Scientist: The target is a DUF4440 domain-containing protein from Achromobacter: MPDLSSHCQRLALDAHTRIEQWIGTPDAPDSQLADLLENFAPGFSMIAADGQRLSATALPALFASLRGARPGLKIDIDELAVLHADTASVLLSYRERHAWSAGATQRRATVLFTVQAGSQPKWAHLQETWA

The starting nanobody, numbered sequentially along its chain, is: QVQLQESGGGLVQAGGSLRLSCAASGSISSIDQLGWYRQAPGKQRELVAVIYRTRINYADSVKGRFTISRDNAKNTVYLQMDSLRPEDTAVYYCNAISEAFGMRAYWGQGTQVTVSS

A model of the two together, with the target as the first chain:
Amino acid sequence: MPDLSSHCQRLALDAHTRIEQWIGTPDAPDSQLADLLENFAPGFSMIAADGQRLSATALPALFASLRGARPGLKIDIDELAVLHADTASVLLSYRERHAWSAGATQRRATVLFTVQAGSQPKWAHLQETWA
Amino acid sequence: QVQLQESGGGLVQAGGSLRLSCAASGSISSIDQLGWYRQAPGKQRELVAVIYRTRINYADSVKGRFTISRDNAKNTVYLQMDSLRPEDTAVYYCNAISEAFGMRAYWGQGTQVTVSS
């Protein structure tokens, strides 16, 4: 069977592709927002790059506000590493670089995935730092 | 939170000029990206002009005719529109992005610009 670590690495890359499409495409369809939100566990929490805490309940409004807000956004993920894994969880780190028509940013991230038996892994906690 | 209020729209003859203003309820000096978008009837919303920190970019269709600027002391972003054409007719929206709070965007309600031939 595919190991959980490799699966979560692919999910992290796929989620960032979805985020890139959502933020990068003016008038992107609402179905793309719904698909993007399915990546997050109901108890998801986040520490944003400026230190502010966000919860799962804030995500729909947050992402809705970002629709097409950086047209042509490209997100590149590298330095992807497994920091820890067990039968129900994977901790990853990576570098996340953004580029769009007016600028570029870089952050480093640590994400915890958790999985319930028979289900796809979900993002449980994310912490980001400006790099 | 930032609230955005556009003003300066209206009717103008082709070849004329118009200046749009967008007043912010909070300081724009802490906002990472400020911009103008427009949407013509039956068309998708498109980027017109954007300031990201110190970098400025324009849509090809408006380069050389439109100028975006900001005045942090007045908490205002401007769009100077010169040499206006009928195809510039649209609702113009002000936009701000803060990279605080996991990146959040704020949008104005829009102001109508109509360019008569």

Colleague: All structures and binding effects here are computational predictions, not experimental measurements.

Scientist: What does R55N do?

Colleague: It is predicted to strengthen binding. In CDR2, R55 only grazes target A102, G103 and A104. The shorter asparagine hydrogen-bonds to the backbone of A102, and binder N57 gains a bond to the backbone of target S101. A compact polar group seems to suit this loop. N55 joins the running best.

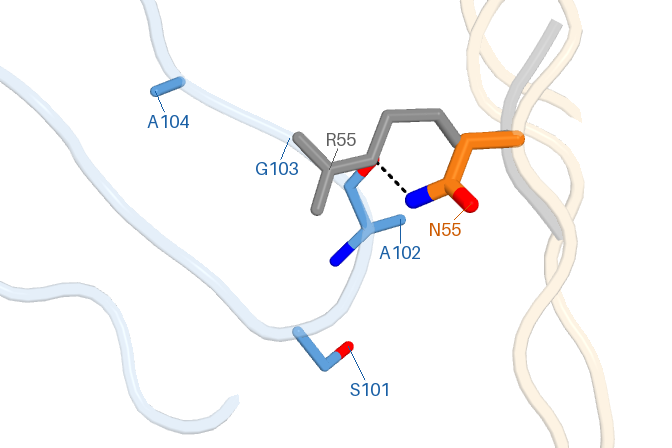
R55N beside target S101 through A104, with the old side chain gray, the new one orange and target residues blue. Dashes in these pictures mark polar contacts in a single prediction; some don't hold up in repeat predictions, and the text doesn't count them.

Scientist: How about N57S+I97V+G102D+A105H?

Colleague: That is expected to hurt badly. No reliable placement emerges, so the new contacts are unknown. Beforehand, binder N57 bonds to target S101, I97 rests against A69 and R70, and A105 sits against helical S65 and L66. Histidine might crowd that helix, but no single swap can be blamed.

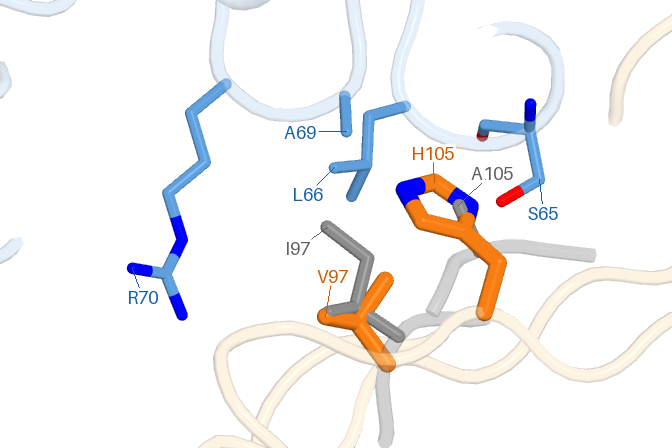
A105H and I97V with target S65, L66, A69 and R70.

Scientist: And V50W, in CDR2?

Colleague: The modelled interaction gets weaker. Valine touches target A102, while tryptophan touches S101 as well. The contacts don't explain the decline, though the large ring may fit awkwardly. V50 stays.

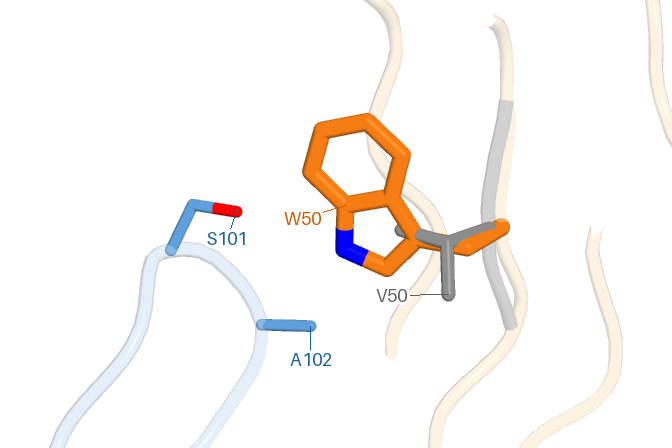
V50W near target S101 and A102.

Scientist: What happens with N55R+N57T+A100S+R104Y?

Colleague: It is about level by the score, so the running best stands. In CDR3, S100 gains a hydrogen bond to target D50, and Y104 settles against L62 and S65, which arginine only skims. However, the CDR2 swaps give up their bonds to the target backbone, and binder Q33 loses its bond to target R70. Gains and losses may cancel.

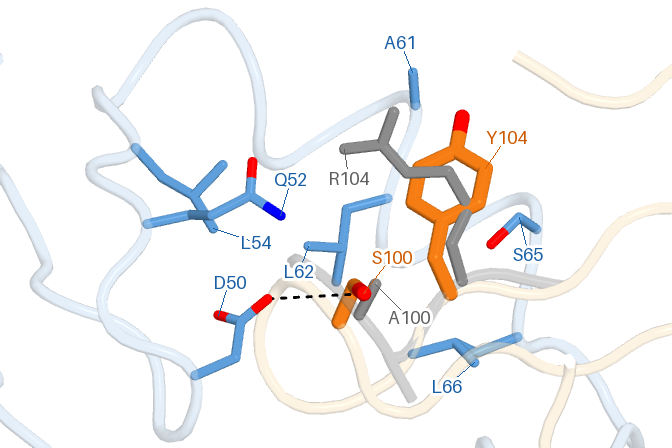
R104Y and A100S with target D50, L62, S65 and nearby residues.

Scientist: What about F101T+R104Y?

Colleague: This pair is expected to help and is carried forward. Threonine keeps phenylalanine's backbone hydrogen bond to target D50 and its contact with Q52. Tyrosine again lies against target L62 and S65, plausibly a better partner than arginine for a partly hydrophobic helix face. Neither swap appears alone, so the credit belongs to the pair.

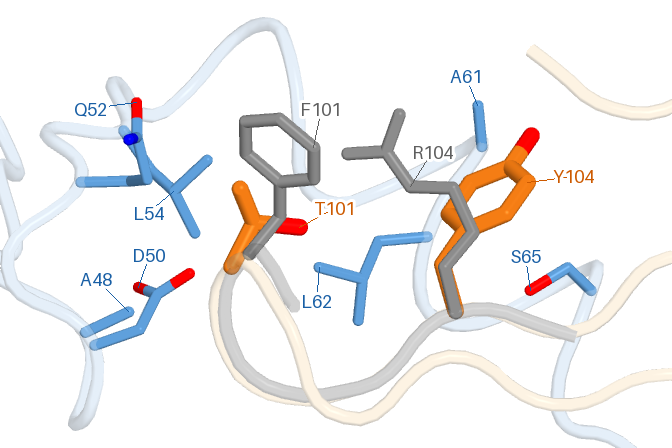
F101T and R104Y near target D50, Q52, L62 and S65.

Scientist: Where does Y52H+N55Q+T101W+Y104G land?

Colleague: It is far inferior by the score, and the complex is too uncertain to read. The swaps replace binder Y52, which leans on target W100, A102 and G103, and strip away the ring that meets L62 and S65. Losing support on both patches could be responsible, as could the added bulk at binder position 101.

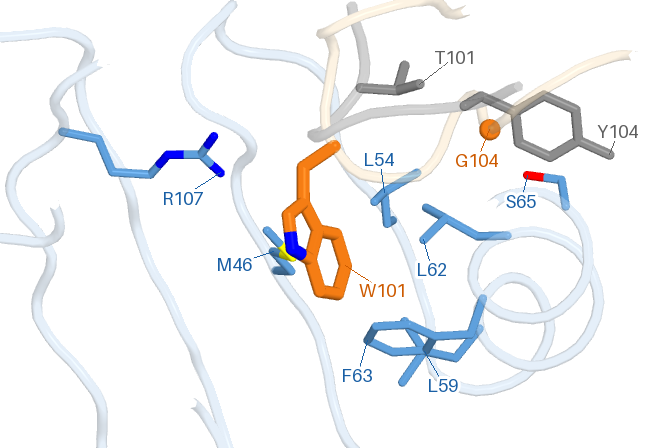
T101W and Y104G overlaid on the earlier design's pose, with target residues including L54, L62 and S65.

Scientist: What does Q33W do in CDR1?

Colleague: It is predicted to weaken binding sharply, leaving no trustworthy arrangement. Glutamine hydrogen-bonds to target R70 and W100. Tryptophan is much larger and lacks the side-chain oxygen that can accept such bonds, so it probably suits this spot in neither shape nor chemistry.

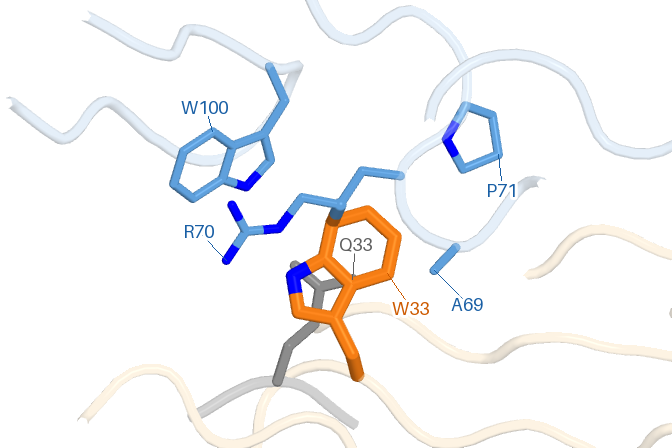
Q33W with target A69, R70, P71 and W100.

Scientist: And N57T+I97L+T101R+A105G?

Colleague: Those are expected to hurt. L97 and R101 preserve their predecessors' contacts, but T57 loses the bond to target S101. G105 keeps its backbone bond to target S65 while giving up alanine's close fit against the helix, and binder V50 loses contact with target A102. These small losses may add up.

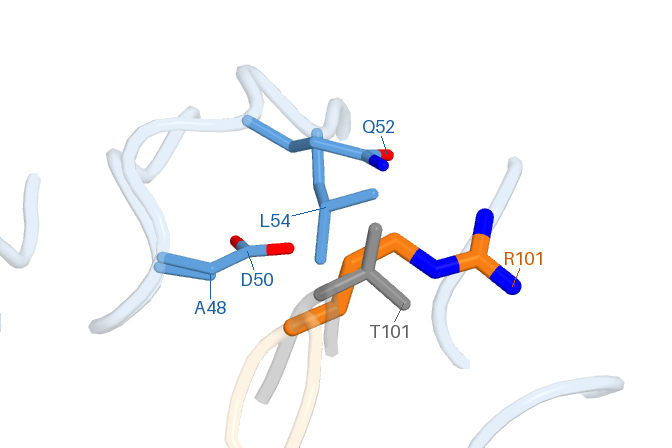
T101R near target A48, D50, Q52 and L54.

Scientist: How does G102P fare?

Colleague: The modelled interaction becomes much weaker. Glycine hardly reaches target A48, whereas proline contacts L54, and binder M103 separates from target I23. Proline restricts the backbone, so my inference is that CDR3 needs a shape that glycine permits.

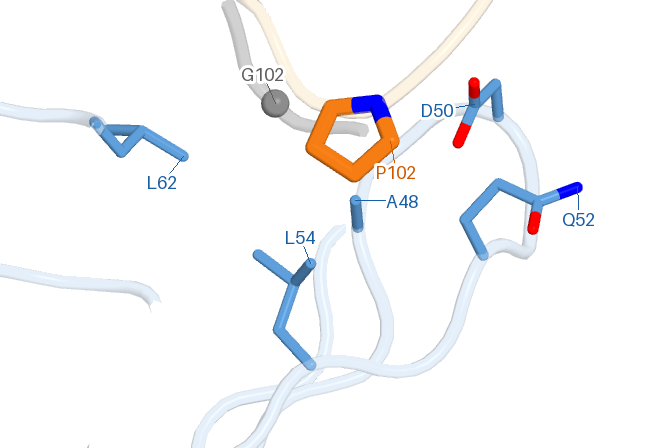
G102P with target A48, D50, Q52, L54 and L62.

Scientist: What comes of I97K+A100S+T101Y+Y104G?

Colleague: They are expected to hurt severely, with no dependable docking to inspect. Lysine puts a positive charge where isoleucine touches target A69 and the positive R70, and glycine again removes the side chain against L62 and S65. Both are plausible causes, but neither is isolated.

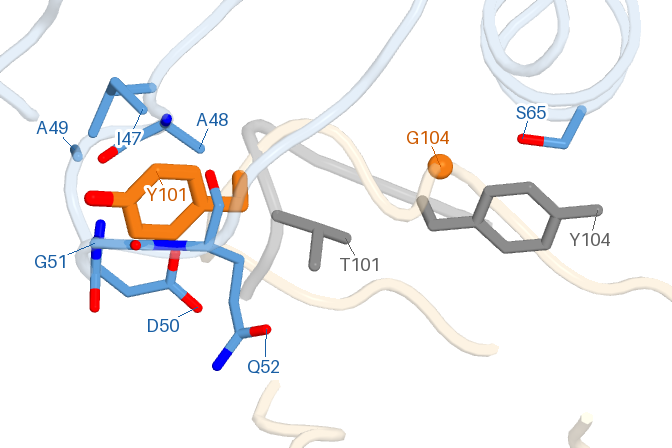
T101Y and Y104G overlaid on the earlier design's pose, with target I47 through Q52 and S65.

Scientist: What about Q33E?

Colleague: Predicted binding strengthens, and E33 enters the running best. Glutamate keeps the hydrogen bond to target W100, lies closely against it and R70, and forms a salt bridge with R70 where glutamine makes a neutral bond. Unlike tryptophan, it retains glutamine's size, so the complementary charge is the likely benefit.

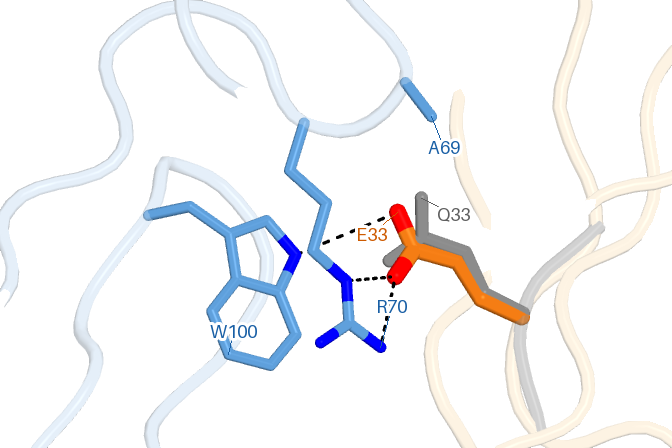
Q33E beside target A69, R70 and W100.

Scientist: And R53H+N57D+T101G+M103G?

Colleague: The combination is superior by the score, and all four are kept. The contacts don't explain why. Binder position 53 has no lasting contact either way, and D57 loses the bond to target S101. G101 retains the backbone bond to D50 but drops Q52, while G103 gives up methionine's contacts with I23, L66 and R70. Glycines might relieve loop strain, or the lower net charge might help, but that is conjecture.

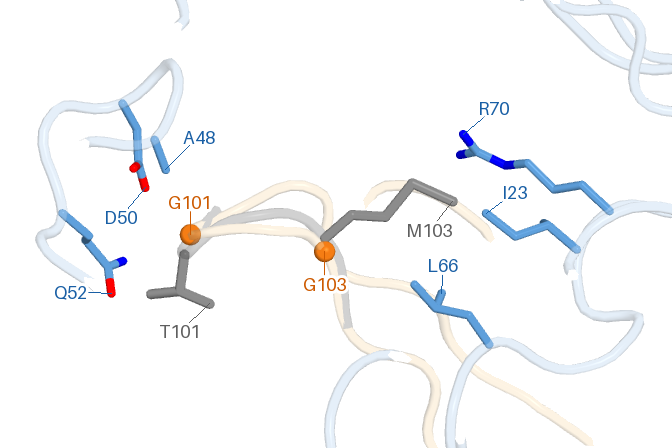
T101G and M103G with target I23, D50, Q52, L66 and R70.

Scientist: Does A100S alone change anything?

Colleague: Predicted binding is essentially unchanged. Both alanine and serine only brush target D50 and Q52, and the hydrogen bond seen earlier with serine does not form. Binder Y104 picks up target A61, to no evident benefit. A100 stays.

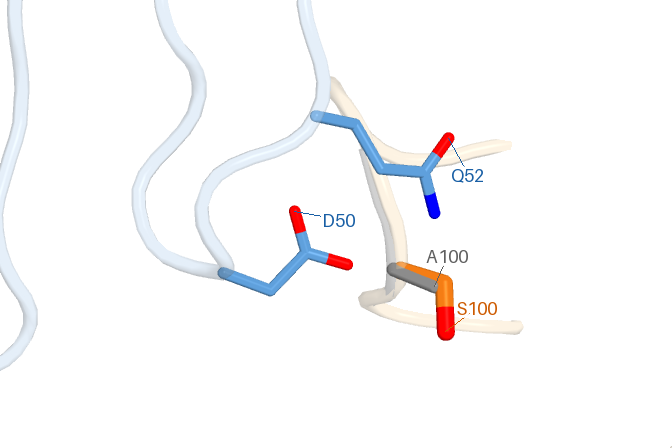
A100S near target D50 and Q52.

Scientist: How about Y104I?

Colleague: The modelled interaction holds about steady, so tyrosine remains. Isoleucine keeps the contact with target L62 and loses the one with S65. That suggests covering the leucine matters more than having a ring or hydroxyl.

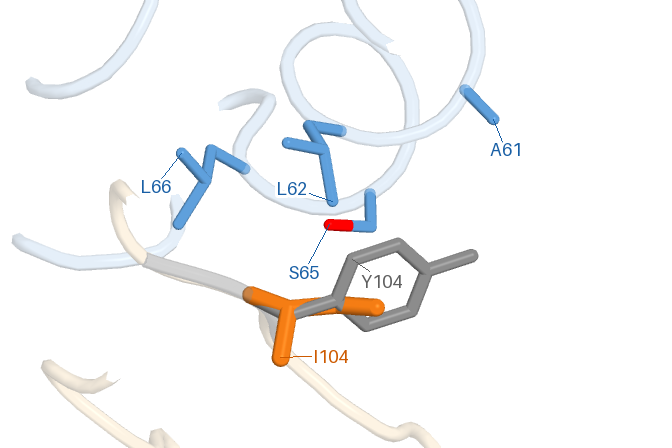
Y104I with target A61, L62, S65 and L66.

Scientist: What does E99D+A105V do?

Colleague: It is predicted to weaken binding greatly. Aspartate preserves the salt bridge with target R70 and the contact with W130. Valine touches the helix but loses alanine's backbone bond to S65. Binder Y104 also leaves S65, though it gains a bond to Q52, and framework W107 loses its hold on target S65 and A69. The branched valine may push this stretch away, although the shorter acid could contribute.

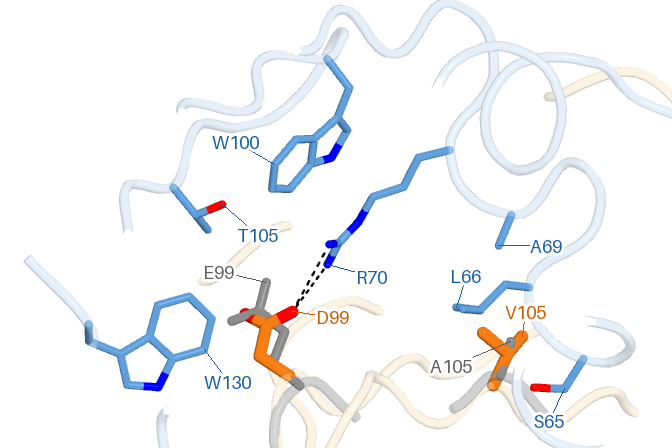
E99D and A105V with target residues including S65, L66, R70 and W130.

Scientist: Which design is best overall?

Colleague: The one carrying Q33E+R53H+R55N+N57D+F101G+M103G+R104Y is far superior to the start by the score, and its predicted interface is confident. Its sequence is: QVQLQESGGGLVQAGGSLRLSCAASGSISSIDELGWYRQAPGKQRELVAVIYHTNIDYADSVKGRFTISRDNAKNTVYLQMDSLRPEDTAVYYCNAISEAGGGYAYWGQGTQVTVSS

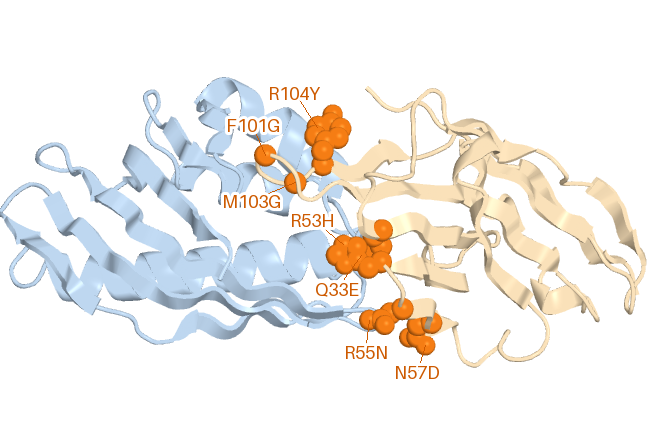
The whole final complex, with the target pale blue, the binder pale orange and side chains that differ from the start as orange spheres.

Scientist: So what does this target want from a binder?

Colleague: The predictions favor acidic side chains around target R70, supplied by binder E33 and E99, with hydrophobic I97 alongside. At the target's W100 to G103 stretch, they favor compact V50, aromatic Y52 and a short polar N55 that bonds to the backbone.

Against the target helix, they favor tyrosine or isoleucine at binder position 104 and a small alanine at 105. Framework Y37, R45 and W107 bond to the target backbone at A69, D27 and S65, though they are never varied. Binder position 101 holds target D50 through its backbone and needs no large side chain.

The predictions argue against tryptophan at binder positions 33 and 50, and proline at 102. Larger residues at 105, glycine at 104 and lysine at 97 also look risky, but that evidence comes only from combined swaps.